# Designing a nanobody against PhoB

The target is the phosphate regulon transcriptional regulatory protein PhoB from Roseobacteraceae, possibly just one domain of it.

Target sequence: MYRILHVEDDDDIREICRISFDFAGLTDVVQCHDAFSALEVCDDHEPDLLLLDQMMPGMNGMELLAELRKKPAYQDVPAVFFSALSQESERDEMMRSGAIDIISKPFDPMTLGEKIWKFFET

Starting nanobody, numbered sequentially along the chain: QVQLQESGGGLVQAGGSLRLSCAASGNTSILRLMGWYRQAPGKEREFVAAITRSGATEYADSVKGRFTISRDNAKNTVYLQMNSLKPEDTAVYYCASINLEYWGQGTQVTVSS

The two are predicted to dock like this:
């Protein structure tokens, strides 16, 4: 079963996403409420996909990805950011940081699980 | 099977309020996450709000602060309280289950200027 590390600081969004993942059969998901807690658990988890909120207090999504990429187990793990993009240059920066895609906020939580599942099918 | 039935739509003047209801019947185990969508003529269907059985919520930016989603688990009913309505809120509003597996028939909301 595919393994996901999901980092999202909003409690409601995190709960909603958990339900969407469960319904889609994505049941091996570790959710963290910030980047620091993700770094505390990352050595105990071998994810197949990183789902990272970009705007988080303390350490943002791109900074977290850079820290994770220092670890051999995370060098090639695909990453997807959740971000409220206002300009194409912001999207380009996140893609150059190593993301394979960006999900724009606000996003539709009712169909999220199916959208995430597609990252594994290719 | 789950059946979803919306009600409460209508014609209202800008600045007014409406409360939509979505009654669910049948196998309600899928009601862990319910939502409202809307579709204006000539536009794509748009996410409005979602609520979990425990009460966690999410809103589209265009309605945040004006709309409130809520639910009564004993009645298997989800509500959308729409305040400070604007002409751009004019649409058919649909209640839906997670992954859009079940839909209601829709209820028309028309906001006149």
């Amino acid at each position: 079963m595919y393994r996901i590390l999901h980092v999202e600081d909003d409690d409601d969004i995190r709960e909603i996403c958990r339900i969407s993942f469960d319904f889609a059969g994505l049941t091996d998901v570790v959710q963290c409420h910030d980047a620091f807690s993700a770094l505390e658990v990352c050595d105990d988890h071998e994810p197949d996909l990183l789902l990272l909120d970009q705007m988080m207090p303390g350490m943002n999504g791109m900074e977290l990805l850079a820290e994770l990429r220092k670890k051999p187990a995370y060098q090639d793990v695909p990453a997807v950011f959740f971000s409220a993009l206002s300009q194409e240059s912001e999207r380009d920066e996140m893609m150059r940081s190593g993301a394979i895609d960006i999900i724009s906020k606000p996003f539709d939580p009712m169909t999220l699980g199916e959208k995430i599942w597609k990252f594994f099918e290719t | 099977q789950v059946q979803l039935q919306e009600s409460g739509g209508g014609l209202v003047q800008a600045g007014g309020s409406l409360r939509l209801s979505c009654a669910a019947s049948g196998n309600t185990s899928i009601l862990r996450l319910m939502g409202w969508y809307r579709q204006a003529p000539g536009k794509e269907r748009e996410f409005v709000a979602a609520i979990t059985r425990s009460g966690a919520t999410e809103y589209a930016d265009s309605v945040k602060g004006r709309f409130t989603i809520s639910r009564d688990n004993a009645k298997n009913t989800v509500y959308l309280q729409m305040n400070s309505l604007k002409p751009e809120d004019t649409a058919v509003y649909y209640c839906a289950s997670i992954n859009l597996e079940y839909w209601g028939q829709g209820t028309q909301v028309t906001v006149s200027s």

All structures and binding outcomes here were predicted by computation, not measured.

## Candidate 1

Owing to R32I, the predicted complex weakened sharply. In the binder's CDR1, R32 had packed against target I19 and formed a salt bridge with target D22. Isoleucine kept I19 and reached target F23, but could not pair with the acid. Binder T52 also lost its packing against target E15 and I16. Extra hydrophobic contact was apparently a poor trade for the charge pair.

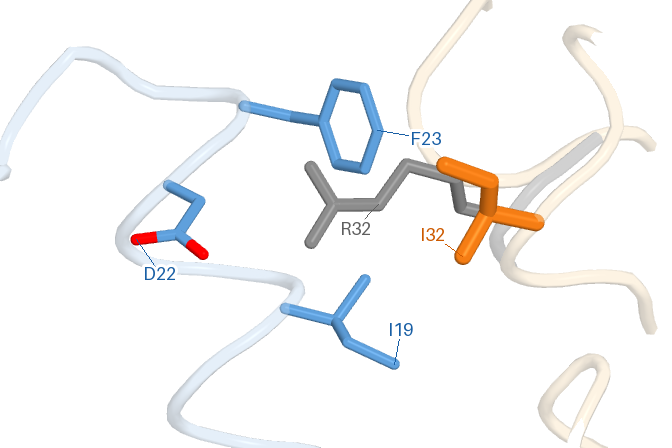
R32I beside target I19, D22 and F23, with the old side chain gray, the new one orange and target residues blue. Here and below, any dashes link polar atoms that lie close in one sampled model; the text follows the consensus of the predictions, so the two can differ.

## Candidate 2

For T52L + A56R, the predicted outcome was a large loss of affinity. In CDR2, T52 had hydrogen-bonded to target E15 and packed against E15, I16 and I19, while A56 lay against target D12 and I16. The candidate had no reliable pose. Leucine removed a hydroxyl and arginine added considerable bulk, so either could have been responsible.

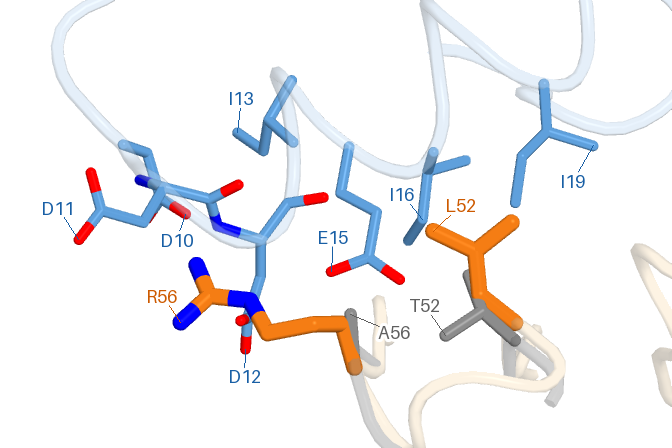
T52L + A56R overlaid on the earlier pose, with target residues including D12, E15, I16 and I19.

## Candidate 3

With T52F + L100R in place, the model engaged the target far worse than the baseline did. Phenylalanine could not supply T52's hydrogen bond to target E15, and arginine put a charge where L100, in CDR3, had rested against target T111. No convincing complex emerged, and the two effects could not be separated.

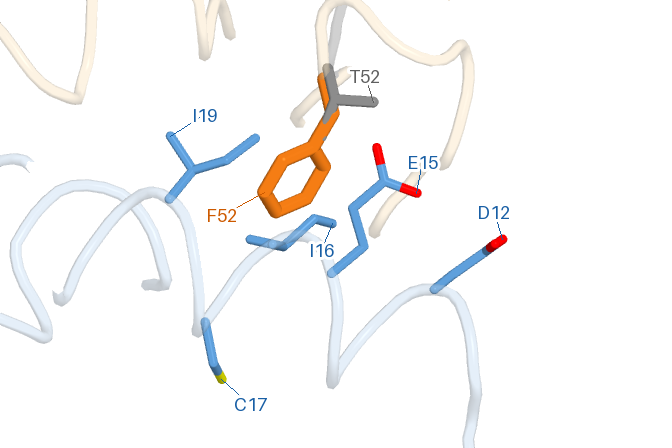
T52F overlaid on the earlier pose, near target D12, E15, I16, C17 and I19.

## Candidate 4

Introduced into this binder, A96S improved predicted binding and joined the baseline. This CDR3 position only grazed target M110, both before and after. Nearby, binder I98 traded target I19 for M110, binder N99 lost its backbone hydrogen bond to M110, and binder L100 left target T111. The loop may have settled differently, but these contacts do not explain the gain.

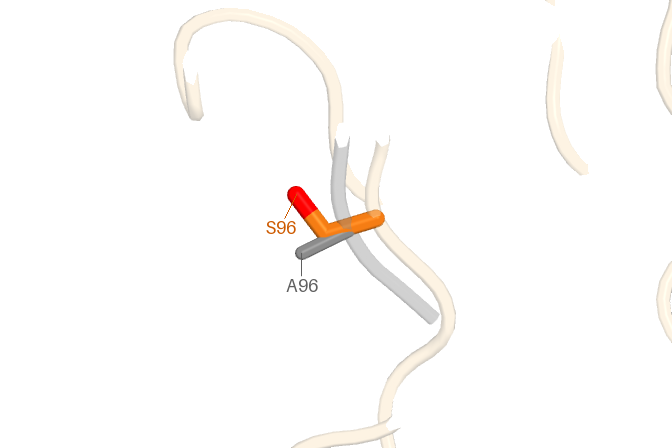
A96S, with no target residue close enough to draw.

## Candidate 5

Checked in silico, S97D looked like a major downgrade. S97, in CDR3, had only brushed target M110, yet the aspartate version could not be placed with confidence. A negative charge may have been unwelcome near that methionine, or may have disturbed the loop itself.

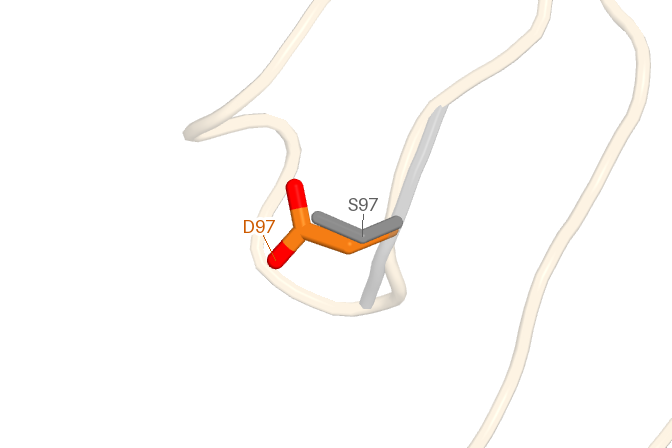
S97D overlaid on the earlier pose, with no target residue close enough to draw.

## Candidate 6

L33Y was predicted to strongly disfavor complex formation. In the baseline, this CDR1 leucine nestled among target I16, I19, P109 and M110, spanning a helix and a loop. Tyrosine gave no dependable pose, perhaps because its rigid ring and hydroxyl fitted that nonpolar patch poorly.

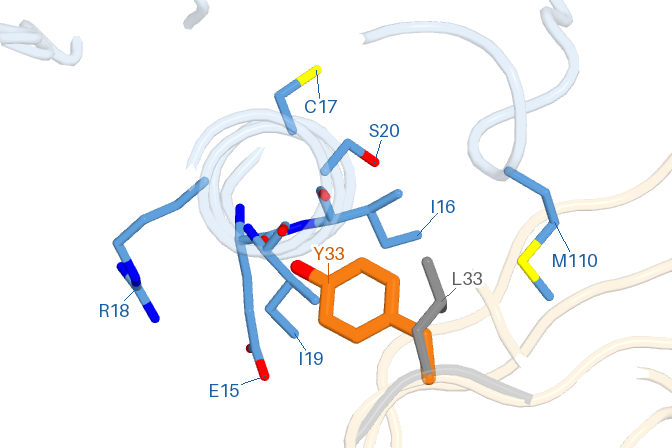
L33Y overlaid on the earlier pose, with target residues including I16, I19 and M110.

## Candidate 7

Owing to T52S, the modelled complex became much weaker, and its arrangement was uncertain. Serine retained the hydroxyl that could bond to target E15 but lacked threonine's methyl group. That suggested a hydroxyl alone was insufficient, with the methyl helping to pack against the target helix or orient the bond.

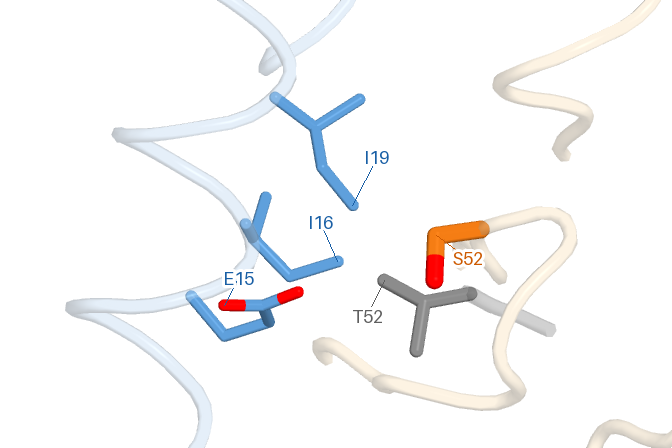
T52S beside target E15, I16 and I19.

## Candidate 8

The prediction for L33S + Y59L was a steep drop in affinity. Serine removed most of the side chain that had filled the patch at target I16, I19, P109 and M110, whereas Y59, in CDR2, had hardly met target P106. No trustworthy pose resulted. L33S was the likelier culprit, although neither replacement was tested alone.

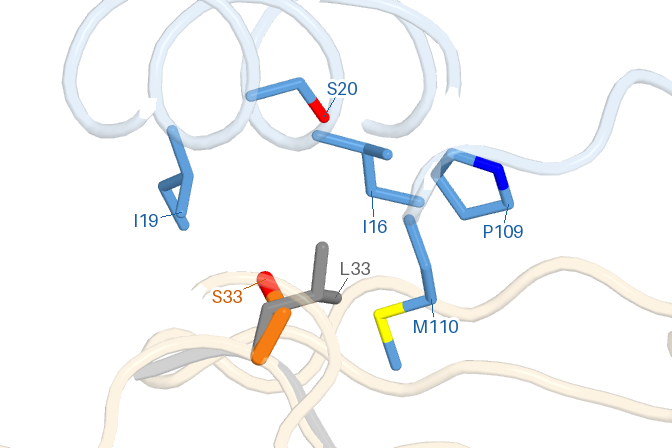
L33S overlaid on the earlier pose, near target I16, I19, S20, P109 and M110.

## Candidate 9

With T52W + I98W in place, predicted engagement fell far below the baseline. T52 had bonded to target E15, and I98, in CDR3, had leaned on target F23 and M110. Two tryptophans may have overcrowded these sites while also removing the threonine hydroxyl, but without a credible pose the blame could not be divided.

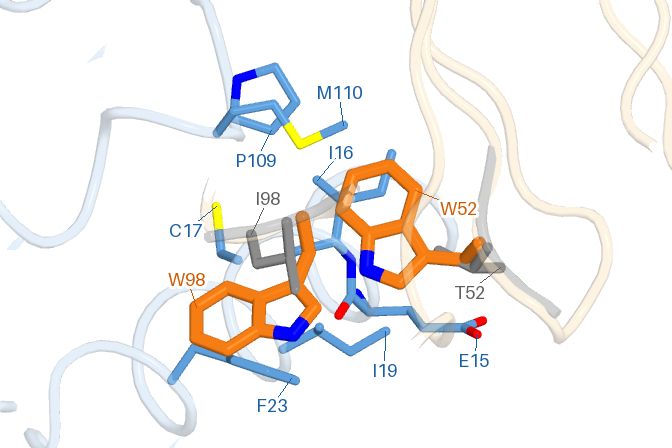
T52W + I98W overlaid on the earlier pose, with target residues including E15, I19, F23 and M110.

## Candidate 10

In this binder, R32L was a severe setback for computed binding, and no clear pose was found. Like isoleucine earlier, leucine offered a hydrophobic surface for target I19 but nothing for target D22. Both results pointed to the salt bridge as a key part of arginine's contribution.

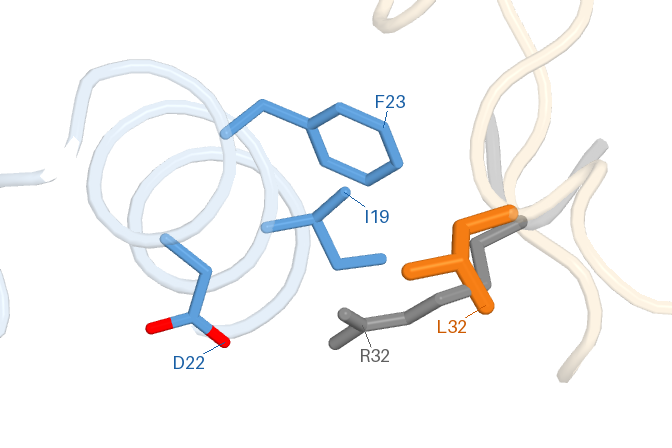
R32L overlaid on the earlier pose, beside target I19, D22 and F23.

## Candidate 11

Y59M looked like an upgrade in silico and was carried forward alongside A96S. A flexible methionine replaced an aromatic ring at the interface's edge, and both made only marginal contact with target P106. The contacts offered no explanation for the improvement.

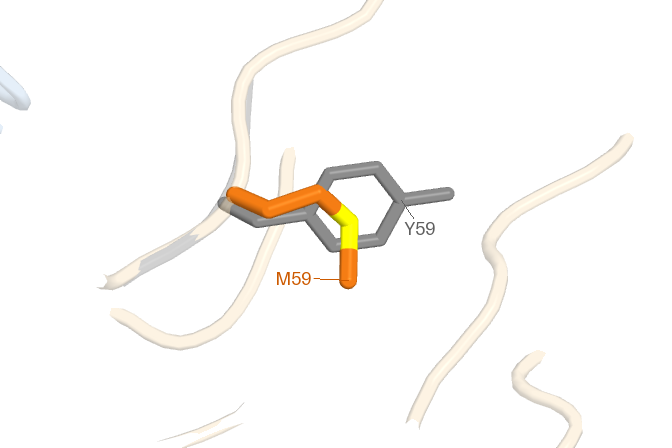
Y59M, with no target residue close enough to draw.

## Candidate 12

E58L was expected to disfavor the complex heavily. In CDR2, E58 had packed against target P106 and hydrogen-bonded to the backbone of target F107. Leucine could not make that bond, and in this background it yielded no reliable pose, so any compensating contacts were unknown.

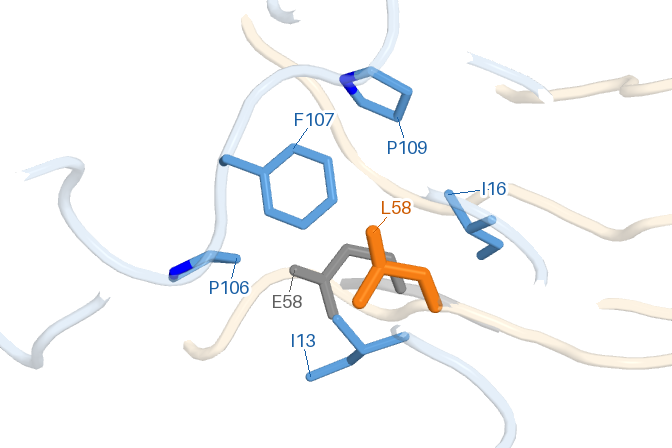
E58L near target I13, I16, P106, F107 and P109.

## Candidate 13

Owing to E58L + S97G, the predicted complex strengthened, and both replacements entered the baseline. L58 gave up the hydrogen bond to target F107 but packed against target I16, P106, F107 and P109, a nonpolar surface well suited to leucine. Binder position 97 had no steady target contact as either serine or glycine.

Since E58L alone had fared so badly on the same baseline, S97G made the difference in this pairing. Glycine may have let CDR3 adjust so that the leucine could seat, though the contacts did not show how. S97G was never tested by itself.

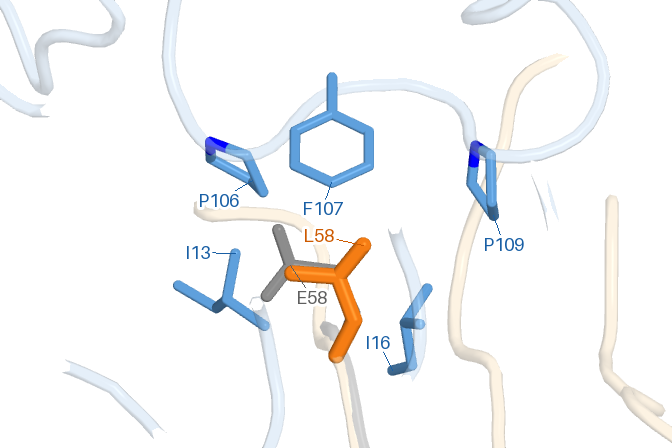
E58L from the paired replacement, near target I13, I16, P106, F107 and P109.

## Candidate 14

For I98L, the computed result was a large loss of affinity. I98 now sat against target P109 and M110, and its isomer gave no confident placement. With size and hydrophobicity essentially unchanged, the position of the branch probably mattered, either for packing or for CDR3's shape.

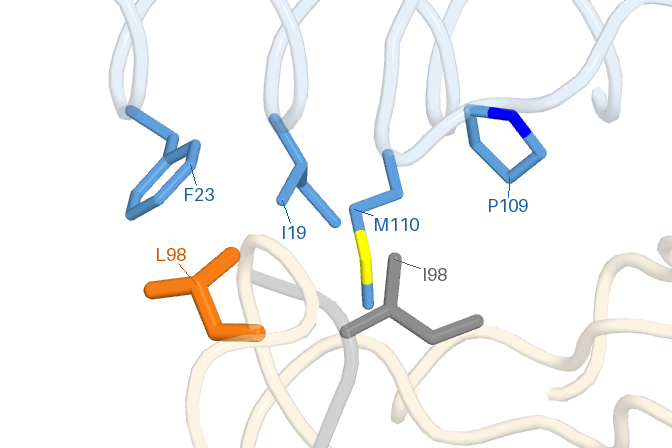
I98L overlaid on the earlier pose, near target I19, F23, P109 and M110.

## Candidate 15

With A56L in place, the target was predicted to be held far less well than by the baseline. Leucine kept alanine's contacts with target D12 and E15 and added target I16. However, binder T52 lost both its hydrogen bond and its packing with E15, and binder L33 lost I16. The larger side chain seemed to gain contact by displacing more valuable neighbors.

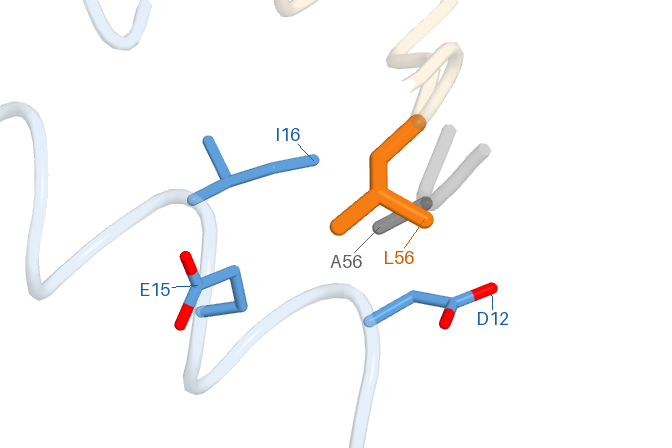
A56L beside target D12, E15 and I16.

## Candidate 16

Introducing T52I set predicted binding back a long way. Isoleucine packed against target E15 and I19, as threonine had, and added I16, but the hydrogen bond to E15 disappeared. Binder T57 also lost its backbone hydrogen bond to target D12, while packing shifted around binder L33, A56 and I98. Together with T52S, this suggested that the site needed both a hydroxyl and a compact branched shape.

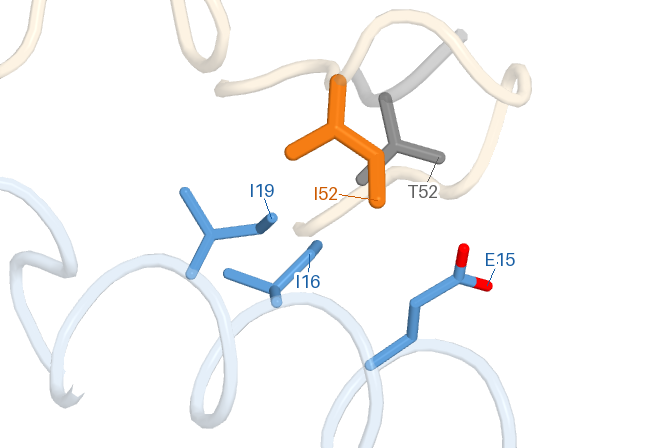
T52I beside target E15, I16 and I19.

## Candidate 17

Modelled in silico, L58R looked like a substantial downgrade and produced no dependable pose. L58 had covered target I16, P106, F107 and P109. A long, positively charged side chain probably suited that surface poorly, with target K105 also nearby.

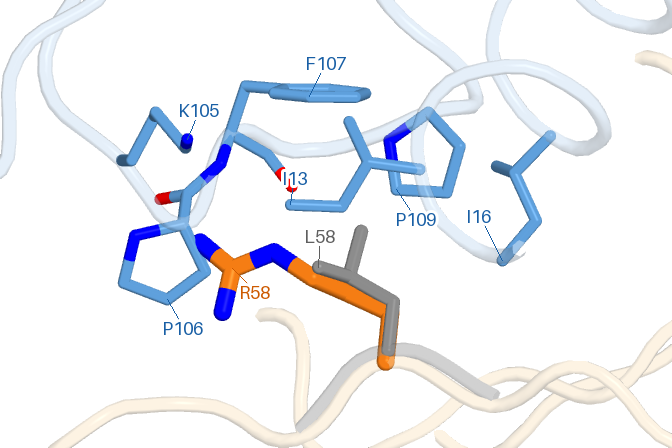
L58R overlaid on the earlier pose, near target I13, I16, K105, P106, F107 and P109.

## The final design and what PhoB wants

Candidate 13 was the best overall, carrying E58L + Y59M + A96S + S97G. It had a confidently modelled interface and was predicted to bind far better than the starting nanobody.

Final sequence: QVQLQESGGGLVQAGGSLRLSCAASGNTSILRLMGWYRQAPGKEREFVAAITRSGATLMADSVKGRFTISRDNAKNTVYLQMNSLKPEDTAVYYCSGINLEYWGQGTQVTVSS

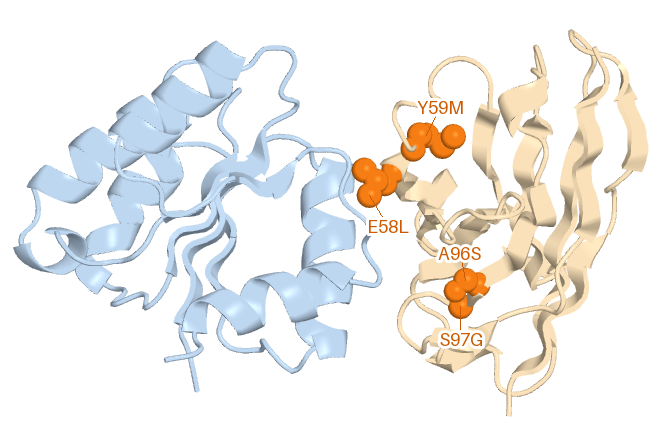
The final complex, with the target pale blue, the binder pale orange and side chains that differ from the start shown as orange spheres.

Along the target helix, the predictions favored precise polar partners: binder R32 for target D22, and binder T52 for target E15, supported by a small A56. Binder S54 also bonded to E15, and the backbone of binder T57 to target D12.

Across the nonpolar surface of target I16, I19 and P106 through M110, they favored medium aliphatic side chains: binder L33, I98 and L58, the last only in company with G97. Framework Y37 hydrogen-bonded to target D108, with framework F47 and W103 packing against the same loop, while binder N99 and E101 covered target F23. None of those five was varied. Binder S96 and M59 helped despite minimal contact.

The predictions argued against trading the charge at binder position 32 or the hydroxyl at 52 for more hydrophobic contact, enlarging 33 or 56, and introducing arginine at 58 or aspartate at 97. Even conservative replacements at 52 and 98 were costly, so the favored binder matched this surface in shape as well as chemistry.